Student: The target is a thioesterase domain-containing protein from Hyphomicrobiales, and the site is a stretch of beta strands with their adjoining loops.

Its sequence is: MTTPDSDPAGWRPFDDPGFLSLVGPVLLREEGEAVSFAFRAEPKHANLIGVVQGGMMMTFADRALGFSAMRAAGGANCVTVQFEMQFVSAGRIGETITMTPEVVQRTSSLVFLRGDARCDGRIVATATGVWKILRRRPEVGAA

The starting minibinder is: GEEELKAIPEAYNQRRIEIVGQLEELDASGIEDEELEDRLIKEVLAVFAAANFYRVKLIRIQKAQ

The predicted pose of the binder on its target:
């Protein structure tokens, strides 16, 4: 995948060279504070019955929500406390699946997020998760 | 019915807000009470998951003709 840094629509590859690059490409687009994510379902994503693997849907949502948690935390590192997905309808090969995560609630230490994976308005899956915002620790050995 | 199902996620969301309020109060107090914090976090995670479960149930009913 080349780097489309001049895309007029603002979609660009999500720069994650490990596992996400293998199963991608996953694209993101920033509009103000909102960030949208997309991938095109390809044959490599199919399970044995020919629909998008649940694991791919979870991988997509995990990266989308995790990035959004970091953004909501002002760029601070966050760790996942809880992540779950419910599968609503089949993702079909050839479809473009999108998600625009929503911050449901923020506290001083937690970010609650939800994201619906959609194709043209149809909900394919919905994910929720909670991330903990990491803070600097006090110095160890204050004895 | 559908109207009753709409109310269930909202009740869980309200409970989430209440628990978060308790977490914020604990943080503001400056008291480090790890056991209370863990208990509040455990409860809020369960409440958040429950809200989403019933939201999806409503979505499925609205899709069904």
């Amino acid at each position: 995948m080349t780097t489309p840094d001049s895309d007029p629509a603002g979609w660009r590859p999500f720069d994650d060279p490990g596992f996400l690059s293998l199963v991608g490409p996953v694209l993101l687009r920033e509009e103000g504070e909102a960030v949208s994510f997309a991938f095109r379902a390809e044959p490599k994503h199919a399970n044995l019955i020919g629909v998008v693997q649940g694991g791919m849907m979870m991988t997509f949502a995990d990266r989308a929500l995790g990035f959004s948690a970091m953004r909501a935390a002002g760029g601070a590192n966050c760790v996942t406390v809880q992540f779950e997905m419910q599968f609503v309808s089949a993702g079909r090969i050839g479809e473009t699946i999108t998600m625009t995560p929503e911050v449901v609630q923020r506290t001083s230490s937690l970010v609650f997020l939800r994201g619906d994976a959609r194709c043209d308005g149809r909900i394919v899956a919905t994910a929720t998760g909670v991330w903990k915002i990491l803070r600097r620790r006090p110095e160890v050995g204050a004895a | 019915g559908e109207e009753e199902l709409k109310a269930i996620p909202e009740a869980y969301n309200q409970r989430r807000i209440e628990i978060v309020g308790q977490l914020e109060e604990l943080d503001a107090s400056g008291i480090e009470d790890e056991e209370l914090e863990d208990r509040l976090i455990k409860e809020v995670l369960a409440v958040f998951a429950a809200a989403n479960f019933y939201r999806v149930k409503l979505i499925r009913i609205q899709k069904a003709q």

How do the two meet?

Tutor: Every structure here is computed, and each verdict on binding comes from a prediction, not a measurement. The binder lays two helices against the site. It has 65 residues, so any higher number we mention belongs to the target. Helix 1 sits by Gln105, Thr107 and Ser108, helix 2 runs across the strands, and both touch Phe112.

Student: What happens with phenylalanine in place of Asn52? That helix 2 asparagine rests against the target's Thr128 and makes a backbone hydrogen bond with Gln86.

Tutor: The candidate is predicted to bind far more weakly, and it has no reliable placement on the target. A large ring probably cannot fit where the small amide meets the strands.

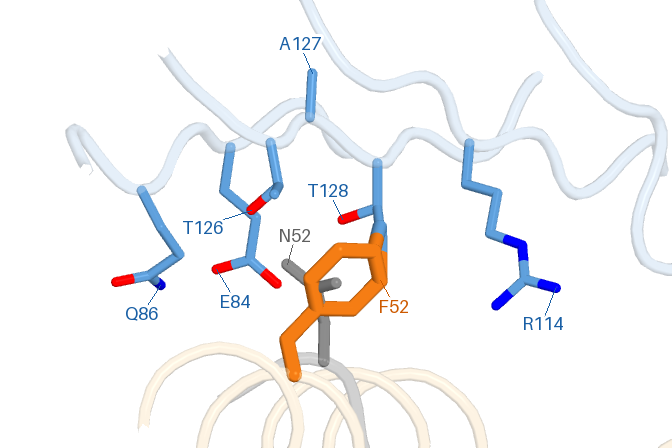
Phenylalanine in place of Asn52, with the old side chain gray, the new one orange, and target residues including Gln86, Thr126 and Thr128 blue. Each close-up shows one of several predicted models, with close polar atoms joined by dashes; the text counts only contacts that most of the models share.

Student: How about valine in place of Arg55 with arginine in place of Val56? Arg55 forms a salt bridge with the target's Asp116 and lies against the like-charged Arg114, while Val56 touches Gln86 and Thr126.

Tutor: The modelled interface deteriorates severely, leaving no trustworthy pose. Losing the salt bridge and crowding position 56 are both plausible causes, but the pair cannot be separated.

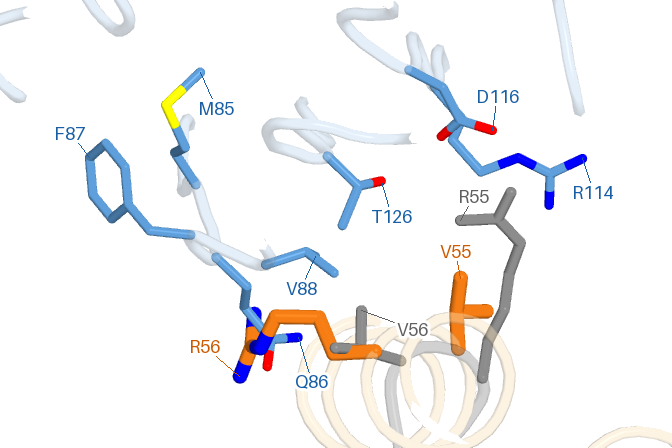
Valine in place of Arg55 and arginine in place of Val56, overlaid on the earlier pose near target Gln86, Arg114 and Asp116.

Student: Take glutamine in place of Val20 and valine in place of Phe48. Val20 touches Gln105, Thr107 and Phe112, and Phe48 covers Val104, Phe112, Thr128, Gly129 and Val130.

Tutor: That is a much poorer predicted binder, again without a dependable pose. Valine likely leaves much of the patch beneath the ring uncovered, though the glutamine may share the blame.

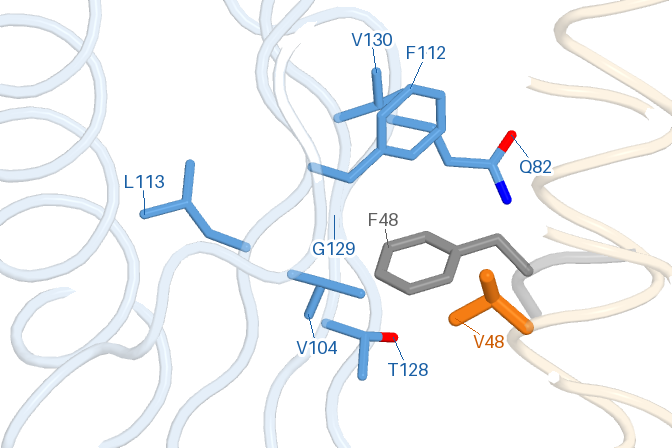
Valine in place of Phe48, with target Val104, Phe112, Thr128, Gly129 and Val130.

Student: And arginine in place of Glu24 with isoleucine in place of Val56? Glu24 leans on Thr107 and hydrogen-bonds to the Ser108 backbone, and Val56 meets Gln86 and Thr126.

Tutor: Predicted binding is far weaker, and no convincing arrangement emerges. Arginine cannot accept hydrogen bonds as glutamate does, which may matter at that loop, but the isoleucine's part is unknown. The start remains the working design.

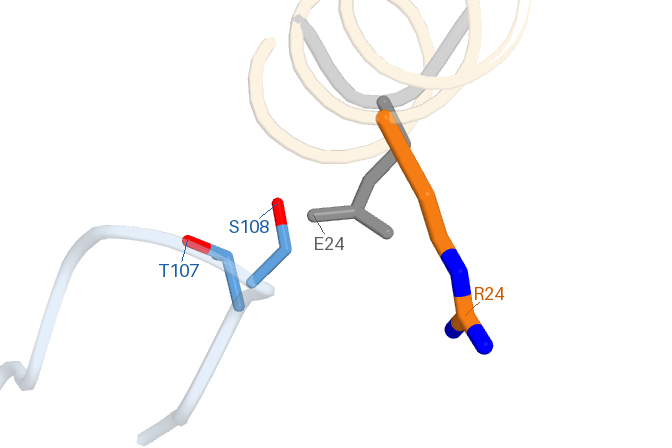
Arginine in place of Glu24, overlaid on the earlier pose beside target Thr107 and Ser108.

Student: What about threonine in place of Val20, the helix 1 residue against Gln105, Thr107 and Phe112?

Tutor: This candidate is predicted to bind more tightly and becomes the working design. Threonine keeps those contacts and hydrogen-bonds to Gln105, while the binder's Glu24 gains hydrogen bonds to Thr107 and Ser108. A valine-like shape carrying a hydroxyl seems to suit this partly polar spot.

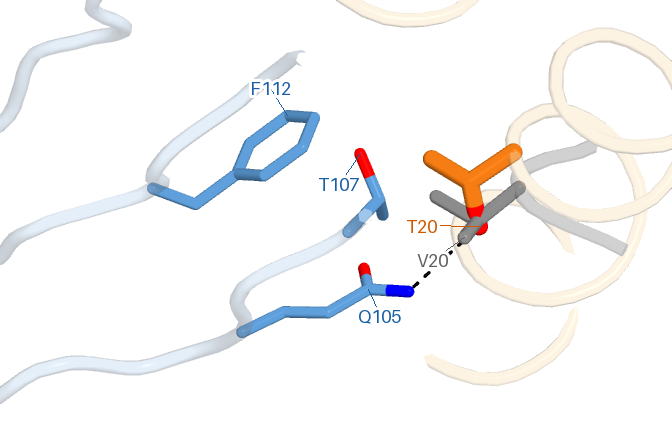
Threonine in place of Val20, with target Gln105, Thr107 and Phe112.

Student: Suppose we have lysine in place of Phe53, which only grazes Gln86 from helix 2.

Tutor: The modelled interface deteriorates, so Phe53 stays. Lysine also just grazes Gln86. The binder's Glu37 gains a salt bridge with Lys132, but Asn52 loses its bond with Gln86, and Arg55 its contacts with Arg114 and Thr126. The effect may be indirect, since the contacts at position 53 do not explain it.

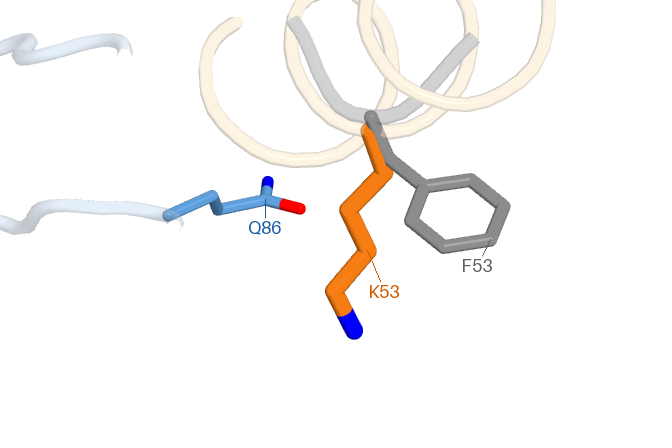
Lysine in place of Phe53, beside target Gln86.

Student: Near the end of helix 2, Lys63 has no lasting contact with the target. What does glutamine in place of Lys63 do?

Tutor: It gives a better predicted binder, and the swap is kept. Glutamine settles against Arg122 and Ile123 and hydrogen-bonds to the Ile123 backbone. A neutral amide presumably approaches Arg122 more easily than a positive lysine can.

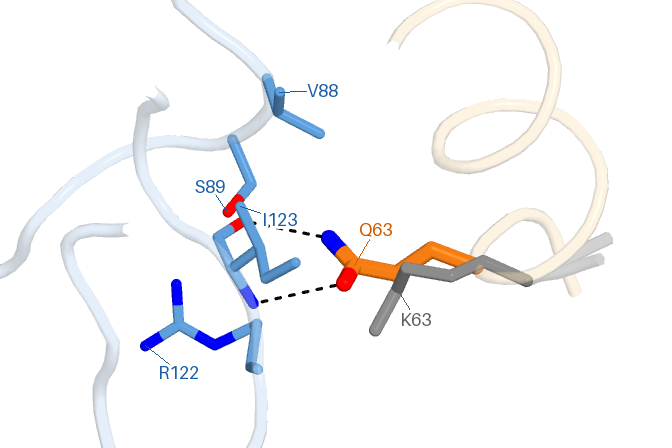
Glutamine in place of Lys63, near target Arg122 and Ile123.

Student: Glu24 now hydrogen-bonds to both Thr107 and Ser108. How does serine in place of Glu24 fare?

Tutor: It is predicted to bind much more weakly. Serine scarcely reaches Thr107, and the Asn52 bond with Gln86 also disappears. Being polar is apparently not enough without glutamate's reach or charge.

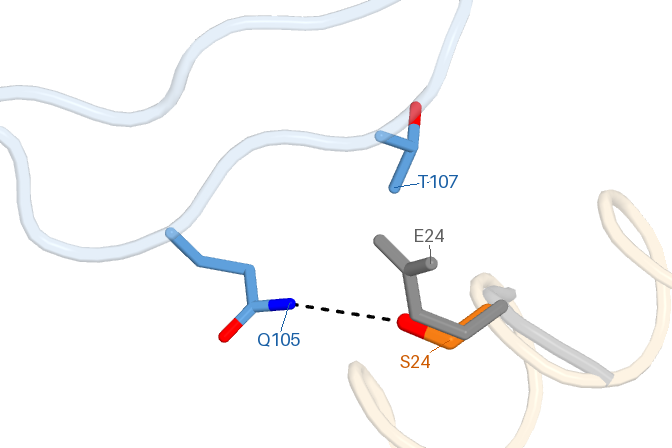
Serine in place of Glu24, with the old binder overlaid on the new pose near target Gln105 and Thr107.

Student: On helix 1, Arg16 hydrogen-bonds to Gln105 and lies against Phe112. What about methionine in place of Arg16?

Tutor: The result is a poorer predicted binder. Methionine keeps the Phe112 contact but loses the hydrogen bond, and Glu24 now touches Thr107 without bonding to it. A greasy chain seems to do only part of arginine's job.

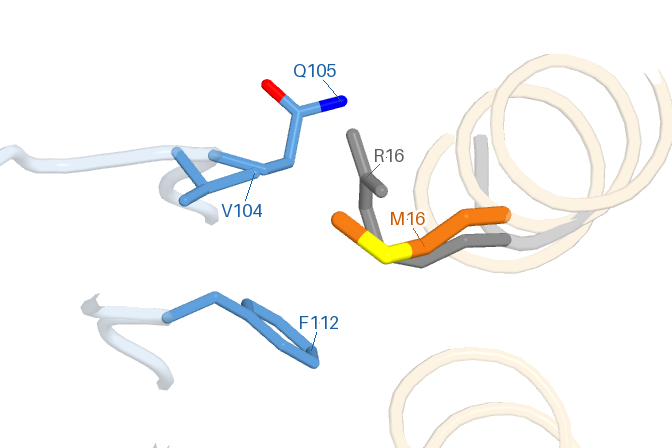
Methionine in place of Arg16, with target Val104, Gln105 and Phe112.

Student: And asparagine in place of Arg16, starting from those same contacts with Gln105 and Phe112?

Tutor: Here the modelled interface deteriorates sharply. Asparagine hardly touches either partner, although the binder's Asp27 picks up a hydrogen bond to Ser108. Together with methionine, this suggests the position needs both length and a polar tip. Arg16 stays.

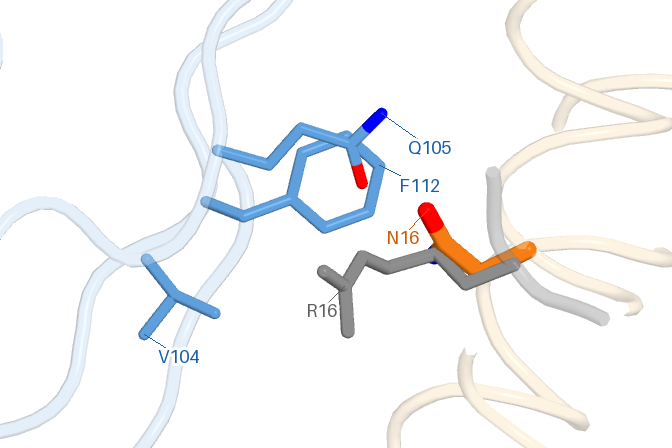
Asparagine in place of Arg16, with target Val104, Gln105 and Phe112.

Student: What follows from arginine in place of Ile59, which sits against the target's Ile123?

Tutor: Much weaker predicted binding. The Ile123 contact goes, and the new positive charge lands near the target's Arg118. Contacts shift along helix 2, with Asn52 and Val56 losing their links to Gln86. Repulsion and lost hydrophobic packing probably both contribute.

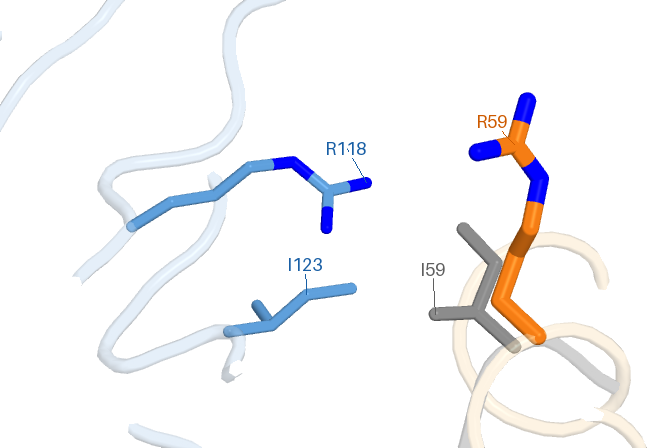
Arginine in place of Ile59, with the old binder overlaid on the new pose near target Arg118 and Ile123.

Student: Consider valine in place of Leu45, a helix 2 residue touching Val81, Gln82 and Val130.

Tutor: The modelled interface improves, and valine joins the working design. It holds Gln82 and Val130 but gives up Val81, while Glu24 gains packing against Thr107 and Glu37 pairs with Lys132. Perhaps a shorter side chain lets the helix seat better, though the local contacts offer no clear explanation.

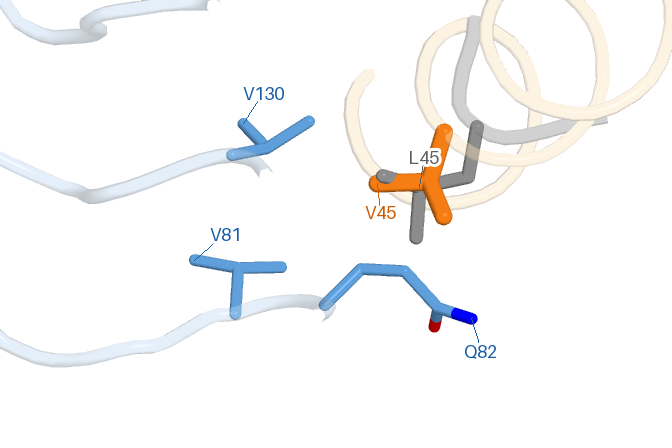
Valine in place of Leu45, with target Val81, Gln82 and Val130.

Student: Arg60 hydrogen-bonds to the backbone of the target's Phe87. What happens with lysine in place of Arg60?

Tutor: Predicted binding is about unchanged, and the working design keeps arginine. Lysine trades that bond for contact with Val88, and Glu24 loses its packing against Thr107. The Phe87 bond therefore looks dispensable.

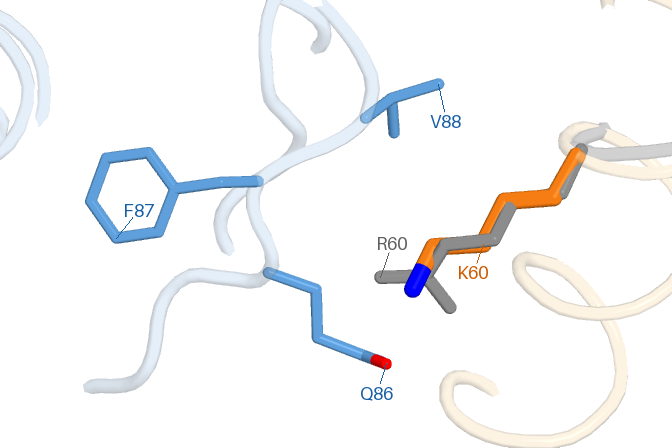
Lysine in place of Arg60, with target Gln86, Phe87 and Val88.

Student: What of leucine in place of Glu24 with histidine in place of Arg60? The glutamate bonds to Thr107 and Ser108, and the arginine to Phe87.

Tutor: This candidate is a far poorer predicted binder. Leucine finds no stable contact, histidine rests on Val88, and Arg55 and Gln63 lose their links to Thr126 and Arg122 respectively. Given the serine result, losing Glu24 is the likelier cause, but histidine is not tested alone.

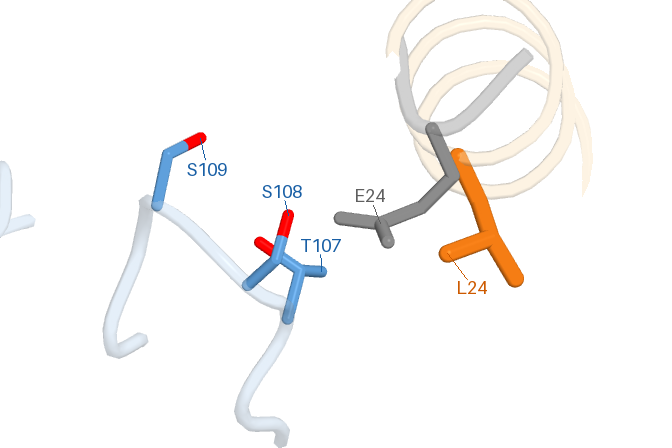
Leucine in place of Glu24, beside target Thr107, Ser108 and Ser109.

Student: And phenylalanine in place of Val44, which touches Phe112 from helix 2?

Tutor: It is predicted to bind far more weakly. The ring reaches both Phe112 and Val130, but Arg16 and Thr20 come off Phe112, and Thr20 loses its bond to Gln105. The added bulk appears to displace its helix 1 neighbours, so Val44 stays.

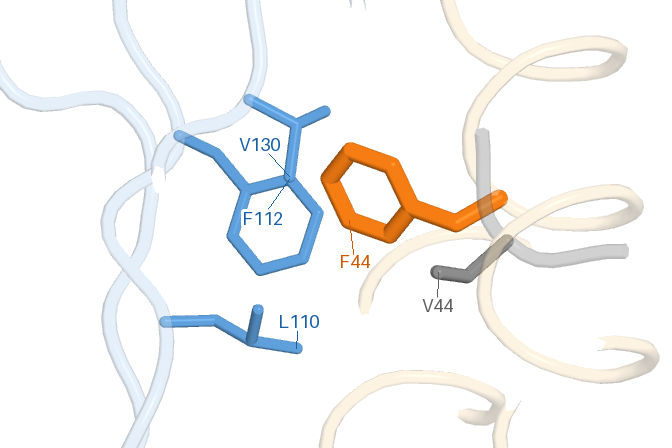
Phenylalanine in place of Val44, with target Leu110, Phe112 and Val130.

Student: How about isoleucine in place of Pro9 with arginine in place of Ala49? Pro9, on helix 1, has no regular target contact, and Ala49, on helix 2, only brushes Glu84.

Tutor: The pair is predicted to bind more tightly, and both swaps are kept. Arg49 lies along Gln82 and Glu84 and forms a salt bridge with the latter. Ile59 gains contact with Val88, while Glu24 and Val56 lose packing against Thr107 and Thr126 respectively. The salt bridge is a plausible reason, but Ile9, still without a steady contact, could help by removing a helix-disrupting proline.

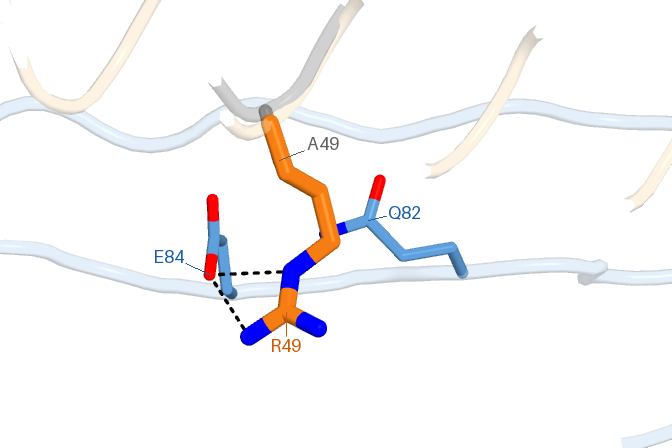
Arginine in place of Ala49, with target Gln82 and Glu84.

Student: Which design comes out best overall?

Tutor: The one carrying Ile9, Thr20, Val45, Arg49 and Gln63. It is a far better predicted binder than the start, and its interface is modelled with confidence.

Its sequence is: GEEELKAIIEAYNQRRIEITGQLEELDASGIEDEELEDRLIKEVVAVFRAANFYRVKLIRIQQAQ

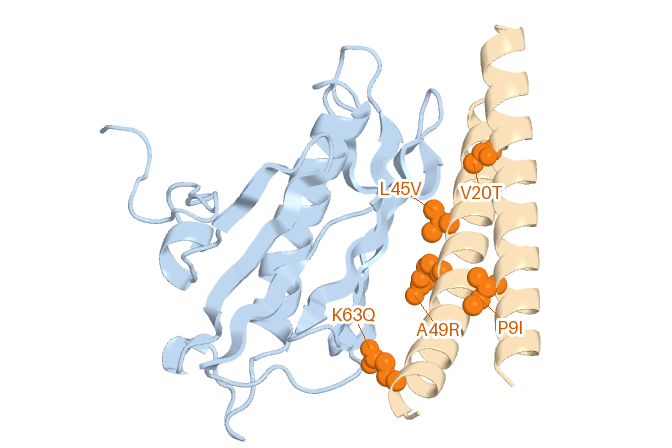
The final complex, with the target pale blue, the binder pale orange, and side chains that differ from the start as orange spheres.

Student: So what does this target want from a binder?

Tutor: The predictions favor a closely fitted hydrophobic centre, with aromatic Phe48 and compact valines at 44 and 45 over the target's Phe112 and Val130, and nonpolar Ile59 against Ile123. On helix 1, they favor hydrogen-bonding groups with suitable reach: long Arg16 and small Thr20 for Gln105, and Glu24 for Thr107 and Ser108.

Along helix 2, the favored design keeps Asn52 and Val56 small and offers neutral Gln63 to the Ile123 backbone. It pairs Arg49 with Glu84 and Arg55 with Asp116, though neither salt bridge is tested alone. Position 60 accepts arginine or lysine.

The predictions argue against bulky rings at 44 and 52, short side chains at 16 and 24, lysine at 53, and a positive charge at 59 beside the target's Arg118.